The target is a gamma-glutamylcyclotransferase family protein from Campylobacterota.

Target sequence: MCYKLFVYGTLKKGLCNHFYLHEATFLGEAITLQAYPLIAPKRWYPYLIDKPGKGKRIRGELYALNLATLKQIDRLEEHPRYYKRKVIEILVNGKRQEAFTYFFASFIPYWEFTFLEEFPSKEE

Starting minibinder: SEEEEEEIIRKAAEKILSMGLSPEEINKKLEALFYALKARGFDPEDIAIELLKAHRRHLREIRRDRRGGEER

In silico complex, binder last:
């Protein structure tokens, strides 16, 4: 069984949790179809907020992975209480695809923070 | 000091998280705590980070206790 996961944070290539994707297949750089708030308080960890139409379209990476890998990432993200996995639409090379991503599922005062287009931010 | 502020936030968050409340009630109480600390002059980013840390730690502790401490 093959699943698609859009990653925007520490799972990205070169970041600290990328190892979780060691058996996954990279499908390309992607951008979300809709805008979402993406915040990273003091550049610590990024949090994606399920408020479509607010914030910016998010740049990230798309991977194909199996159920075992998906379950490991669910544990990393404390799904569903800390992050909630949900299907969204993304663009890869201009083509629409559906993929899972992780939205923050608890309280965070996202309105207090600058909305990012990518993590880590190149300018902030 | 920064360490003292982090401890204050952490202890308050841990108290709320340990109340055995529904996720919705916990979120409301964490929001109220955020505004109370902000009114006391705490930095919003510091508050947010400590609330996030405490919440994730709490959820991992619950899972670890149910599985005999397998998580960190």
């Amino acid at each position: 069984m093959c699943y698609k996961l859009f990653v925007y944070g520490t799972l990205k290539k070169g970041l600290c949790n990328h190892f979780y994707l060691h058996e996954a297949t990279f499908l390309g750089e992607a951008i979300t179809l809709q805008a979402y708030p993406l915040i990273a308080p003091k550049r610590w960890y990024p949090y994606l907020i399920d408020k479509p139409g607010k914030g910016k379209r998010i740049r990230g990476e798309l991977y194909a992975l199996n159920l075992a890998t998906l379950k490991q990432i669910d544990r990393l993200e404390e799904h569903p209480r800390y992050y909630k996995r949900k299907v969204i639409e993304i663009l890869v090379n201009g083509k629409r695809q559906e993929a899972f991503t992780y939205f923050f599922a608890s309280f965070i005062p996202y309105w207090e923070f600058t909305f990012l287009e990518e993590f880590p931010s190149k300018e902030e | 000091s920064e360490e003292e502020e982090e401890e204050i936030i952490r202890k308050a968050a841990e108290k709320i998280l340990s109340m055995g409340l529904s996720p919705e009630e916990i979120n409301k109480k964490l929001e109220a705590l955020f505004y109370a600390l902000k009114a006391r002059g705490f930095d919003p980013e510091d508050i947010a980070i400590e609330l996030l840390k405490a919440h994730r730690r709490h959820l991992r502790e619950i899972r670890r206790d149910r599985r005999g401490g397998e998580e960190r």

All structures and binding effects here are computed, not measured.

## Design 1: P23Q

Problem: P23, in the binder's second helix, only grazes the target's R81. What does P23Q do?

Solution: Predicted binding is about the same. Glutamine forms a hydrogen bond to the target's S106, but the starting design remains the current lead.

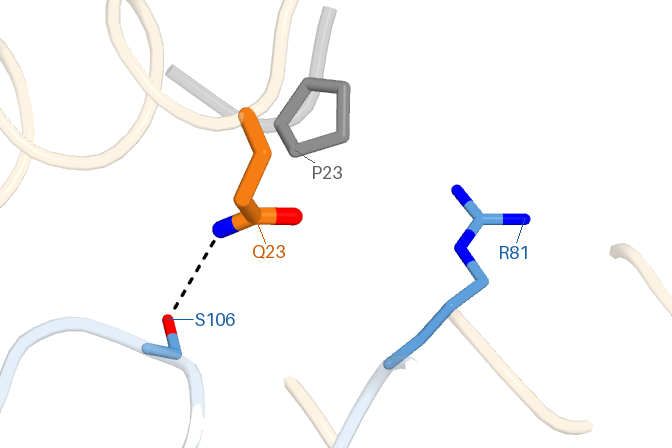
P23Q near target R81 and S106, with the old side chain gray, the new one orange and target residues blue. In every panel, a dashed line is a polar contact in that particular model; some don't hold up in repeat predictions, and the text doesn't count them.

## Design 2: R66K

Problem: The binder's R66, in helix 3, makes no lasting contact with the target. Does R66K matter?

Solution: The design ranks about level and is set aside. Lysine keeps the positive charge and lies near the target's R81, also positive, at no evident cost.

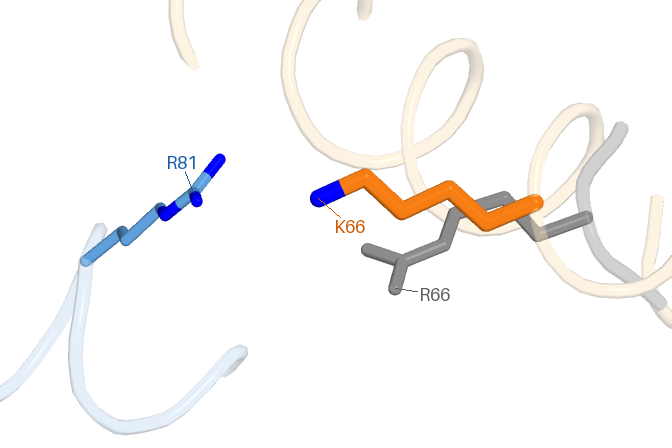
R66K beside target R81.

## Design 3: L52A

Problem: L52, in binder helix 3, packs against target Y47, F104 and I108, with a backbone hydrogen bond to Y82. What follows from L52A?

Solution: Predicted binding is stronger, and this becomes the current lead. Alanine only brushes Y47, Y82 and F104. Elsewhere, binder E31 and Y35 reach target W111, and Y35 bonds to E112, while binder N27 loses its hydrogen bonds. Leucine may have fitted awkwardly, so that removing it lets the helices settle differently.

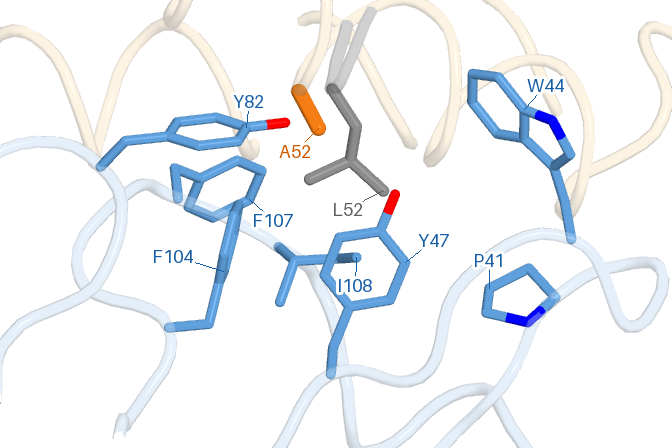
L52A among target Y47, Y82, F104 and I108.

## Design 4: Y35E

Problem: In helix 2, the binder's Y35 hydrogen-bonds to target W111 and E112 and rests against E112. How does Y35E fare?

Solution: It ranks lower and is dropped. Those contacts vanish, and the new carboxylate sits near E112, where like charges probably repel.

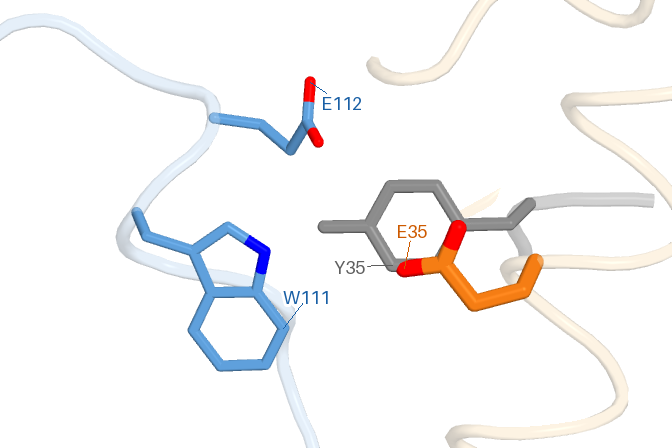
Y35E with target W111 and E112.

## Design 5: E45S

Problem: E45, in binder helix 3, touches target P41, K42 and F113 and hydrogen-bonds to the K42 backbone. What happens with E45S?

Solution: The modelled interaction hardly changes, and the current lead stands. Serine keeps only the packing on K42, suggesting that glutamate's other contacts add little.

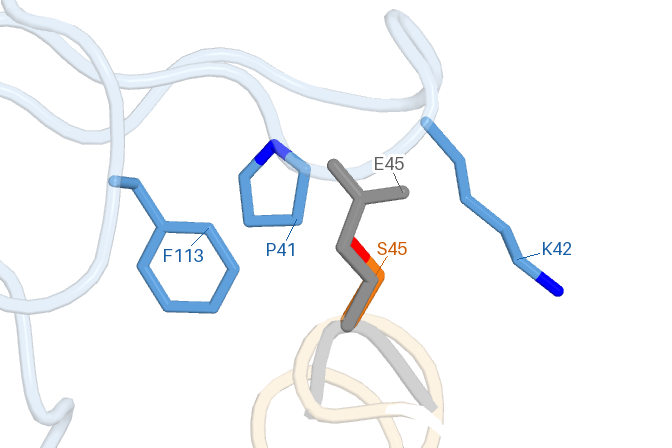
E45S with target P41, K42 and F113.

## Design 6: F34L

Problem: The binder's F34, in helix 2, lies against target P109 and E112. What is the effect of F34L?

Solution: Predicted binding is far weaker, so phenylalanine stays. Leucine touches the same two residues, which leaves the size of the loss unexplained. A flat aromatic ring may cover the proline better than a branched chain does.

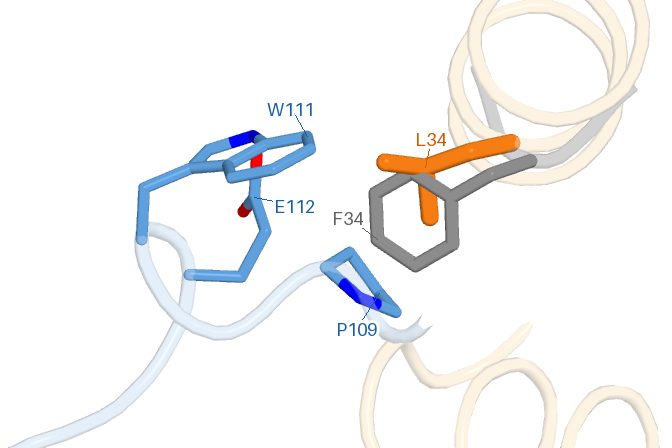
F34L near target P109, W111 and E112.

## Design 7: L59I

Problem: L59, in binder helix 3, packs against target R81 and Y82. Does the rearranged side chain of L59I make a difference?

Solution: The ranking barely moves, and the edit is not kept. Isoleucine meets the same partners, so either hydrophobic shape seems to serve.

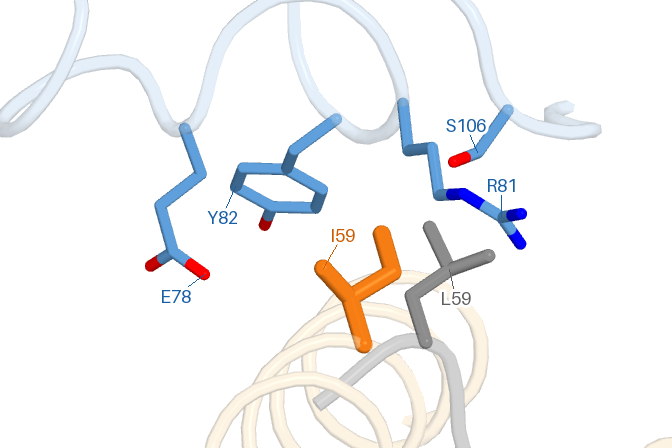
L59I beside target R81 and Y82.

## Design 8: A52I

Problem: The binder's A52 makes only glancing contact with target Y47, Y82 and F104. What does adding bulk through A52I do?

Solution: Predicted binding is essentially unchanged, and alanine stays. Isoleucine packs against all three and I108, while binder A48 loses target I108 and P109, so gains and losses may cancel. Since isoleucine is tolerated, leucine's drawback was probably shape more than size.

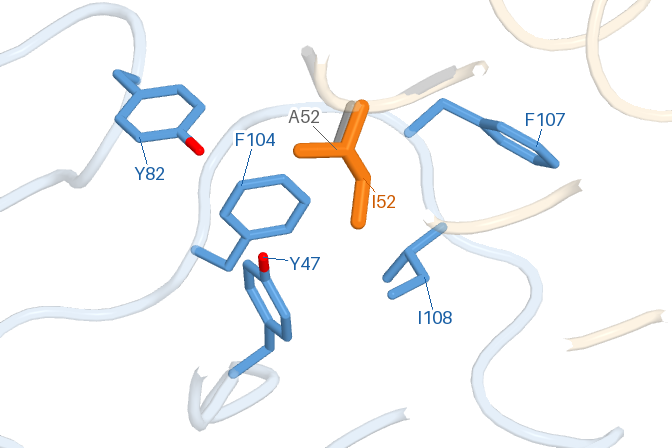
A52I among target Y47, Y82, F104 and I108.

## Design 9: R56K

Problem: R56, in binder helix 3, lies against target E78 and Y82 and forms a salt bridge with E78. How does R56K compare?

Solution: This is a poorer predicted binder and is discarded. Lysine retains the packing but loses the salt bridge. Arginine's longer reach and broad guanidinium group likely suit this acidic patch better.

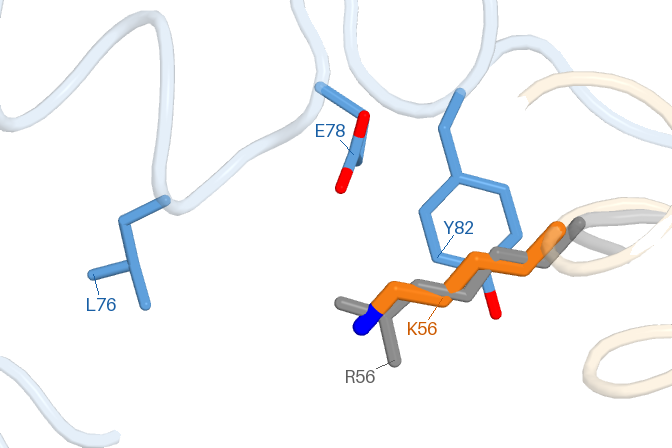
R56K with target L76, E78 and Y82.

## Design 10: E31D

Problem: In helix 2, the binder's E31 packs against target F107 and W111. What comes of shortening it with E31D?

Solution: The modelled interaction gets weaker, so glutamate stays. Aspartate touches F107 but not W111, and binder N27 loses its packing on F107. Shorter reach may be responsible, along with aspartate's poorer fit in helices.

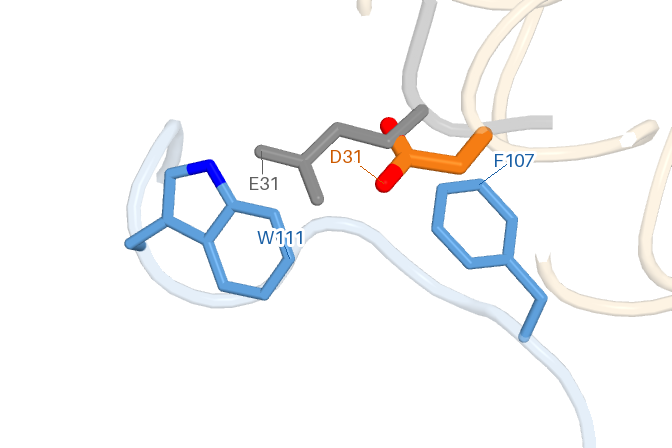
E31D with target F107 and W111.

## Design 11: A48S

Problem: A48, in binder helix 3, nestles against target I108, P109 and F113. What does the hydroxyl of A48S change?

Solution: The design ranks about the same and is not adopted. Serine keeps all three contacts, so a small polar group seems acceptable. Binder N27 gains contacts with target A105 and S106, while binder Y35 lets go of E112.

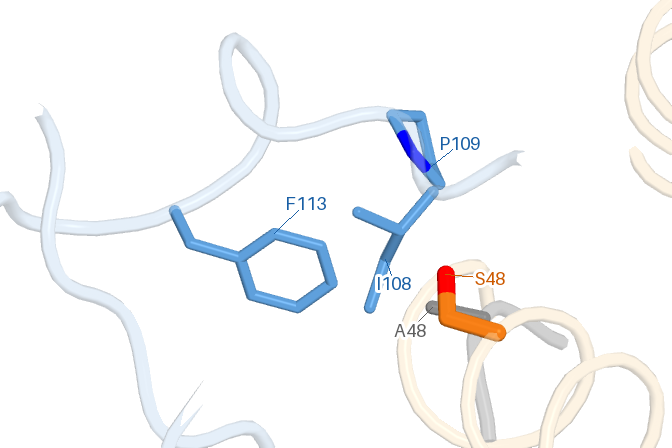
A48S with target I108, P109 and F113.

## Design 12: I49V

Problem: The binder's I49, in helix 3, rests on target P41, K42 and W44. Does trimming it with I49V matter?

Solution: Predicted binding holds steady, as does the current lead. Valine keeps P41 and K42 but misses W44, a contact that appears dispensable.

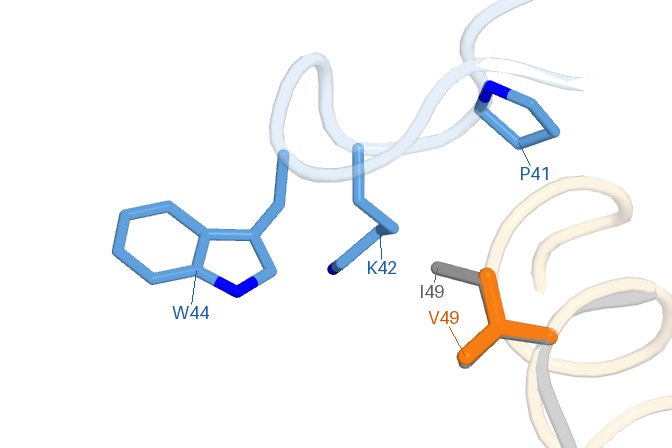
I49V with target P41, K42 and W44.

## Design 13: F34I

Problem: Binder F34 still packs against target P109 and E112. How does F34I fare?

Solution: The edit is expected to hurt and is left behind. Isoleucine touches F107 and P109 but not E112, and binder E31 and Y35 lose W111. As with leucine, the missing ring is a plausible cause.

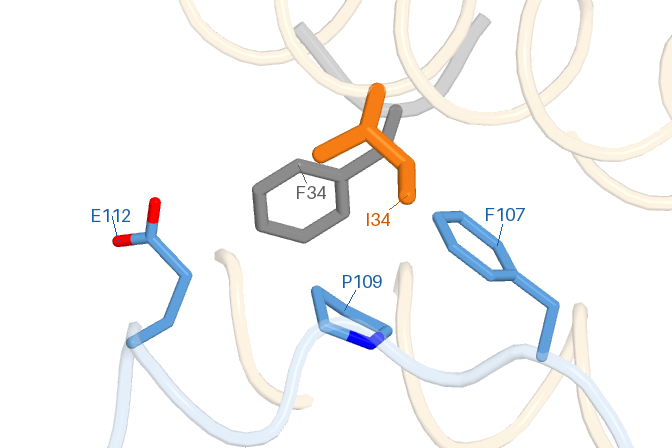
F34I with target F107, P109 and E112.

## Design 14: F34Y

Problem: Starting again from binder F34 against target P109 and E112, what does F34Y do?

Solution: The modelled interaction gets stronger, making this the current lead, with A52 retained. Tyrosine packs on F107, P109 and E112 and hydrogen-bonds to E112. Binder N27 gains hydrogen bonds to the target backbone at A105 and F107, though binder E31 loses W111 and Y35 loses E112. Keeping the ring while adding a donor for the carboxylate likely explains the gain.

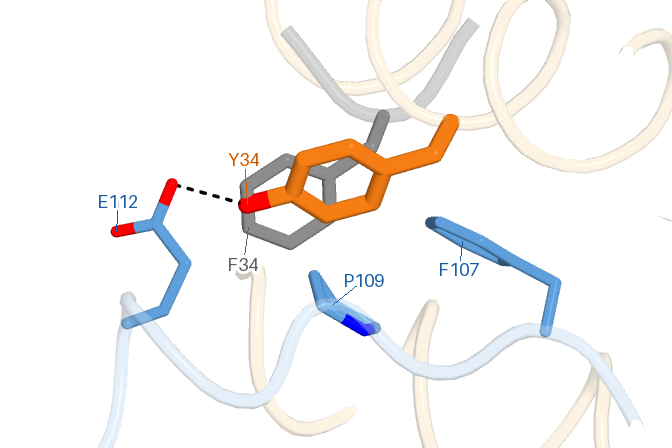
F34Y with target F107, P109 and E112.

## Design 15: I49V

Problem: With Y34 in place, binder I49 still touches target P41, K42 and W44. What does I49V do in this setting?

Solution: Again the ranking is little changed, and isoleucine stays. Valine gives up W44 as before, with no apparent penalty.

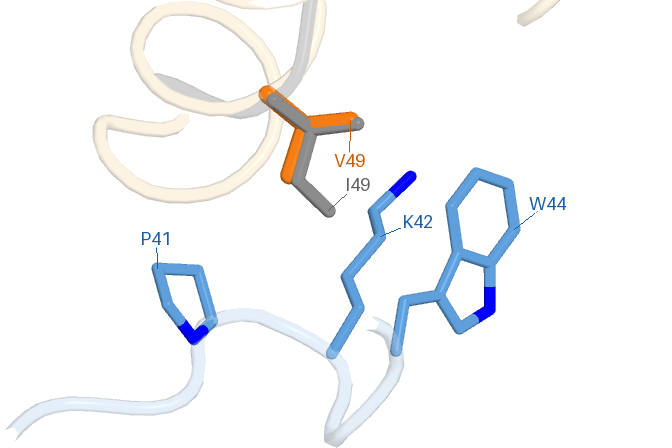
I49V in the Y34 binder, with target P41, K42 and W44.

## Design 16: L30F

Problem: L30, in binder helix 2, packs against the target's F107. What follows from L30F?

Solution: Predicted binding stays about level, so the edit is not kept. Phenylalanine also meets only F107, and pairing the two rings seems to offer nothing extra.

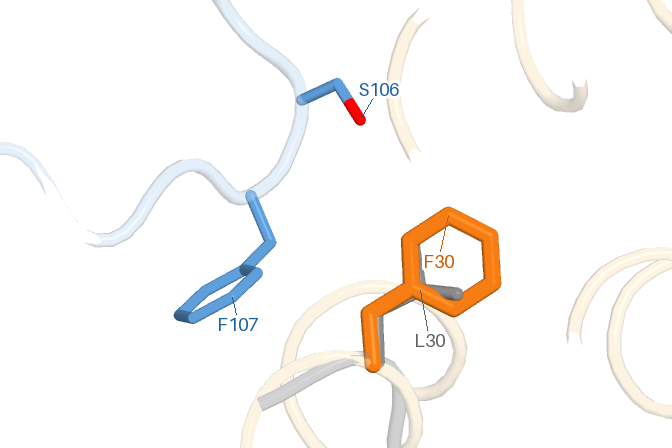
L30F near target S106 and F107.

## What the target wants

The best design combines L52A and F34Y, and its predicted binding is far stronger than that of the starting design.

Final minibinder: SEEEEEEIIRKAAEKILSMGLSPEEINKKLEALYYALKARGFDPEDIAIELAKAHRRHLREIRRDRRGGEER

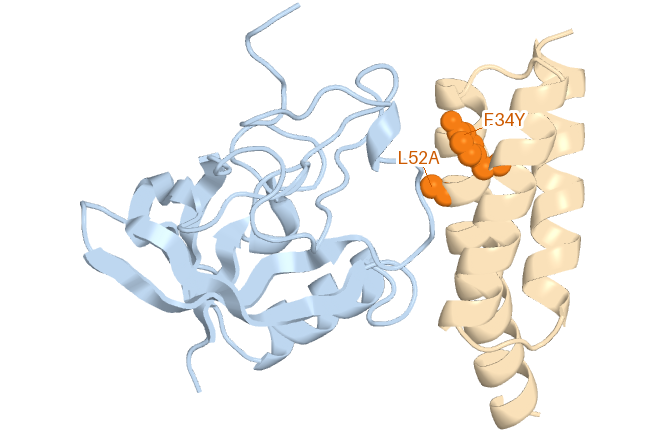
The final complex, with the target pale blue, the binder pale orange and the changed side chains as orange spheres.

Two binder helices carry the modelled interface. In helix 2, the predictions favor an aromatic ring at position 34, best of all tyrosine, which covers target P109 and bonds to E112. Binder N27, L30 and E31, together with L51 from helix 3, surround target F107, and binder K38 pairs with E112.

In helix 3, the predictions favor alanine or isoleucine at position 52, facing target Y47 and Y82, and arginine at 56. Small residues at 48 and hydrophobic ones at 49 and 59 are accommodated. Binder D46 pairs with target K42, and binder R60 and R63 with target E78, though these residues were never varied.

The predictions argue against leucine or isoleucine at 34, leucine at 52, lysine at 56, aspartate at 31, and glutamate at 35, beside the target's acidic E112.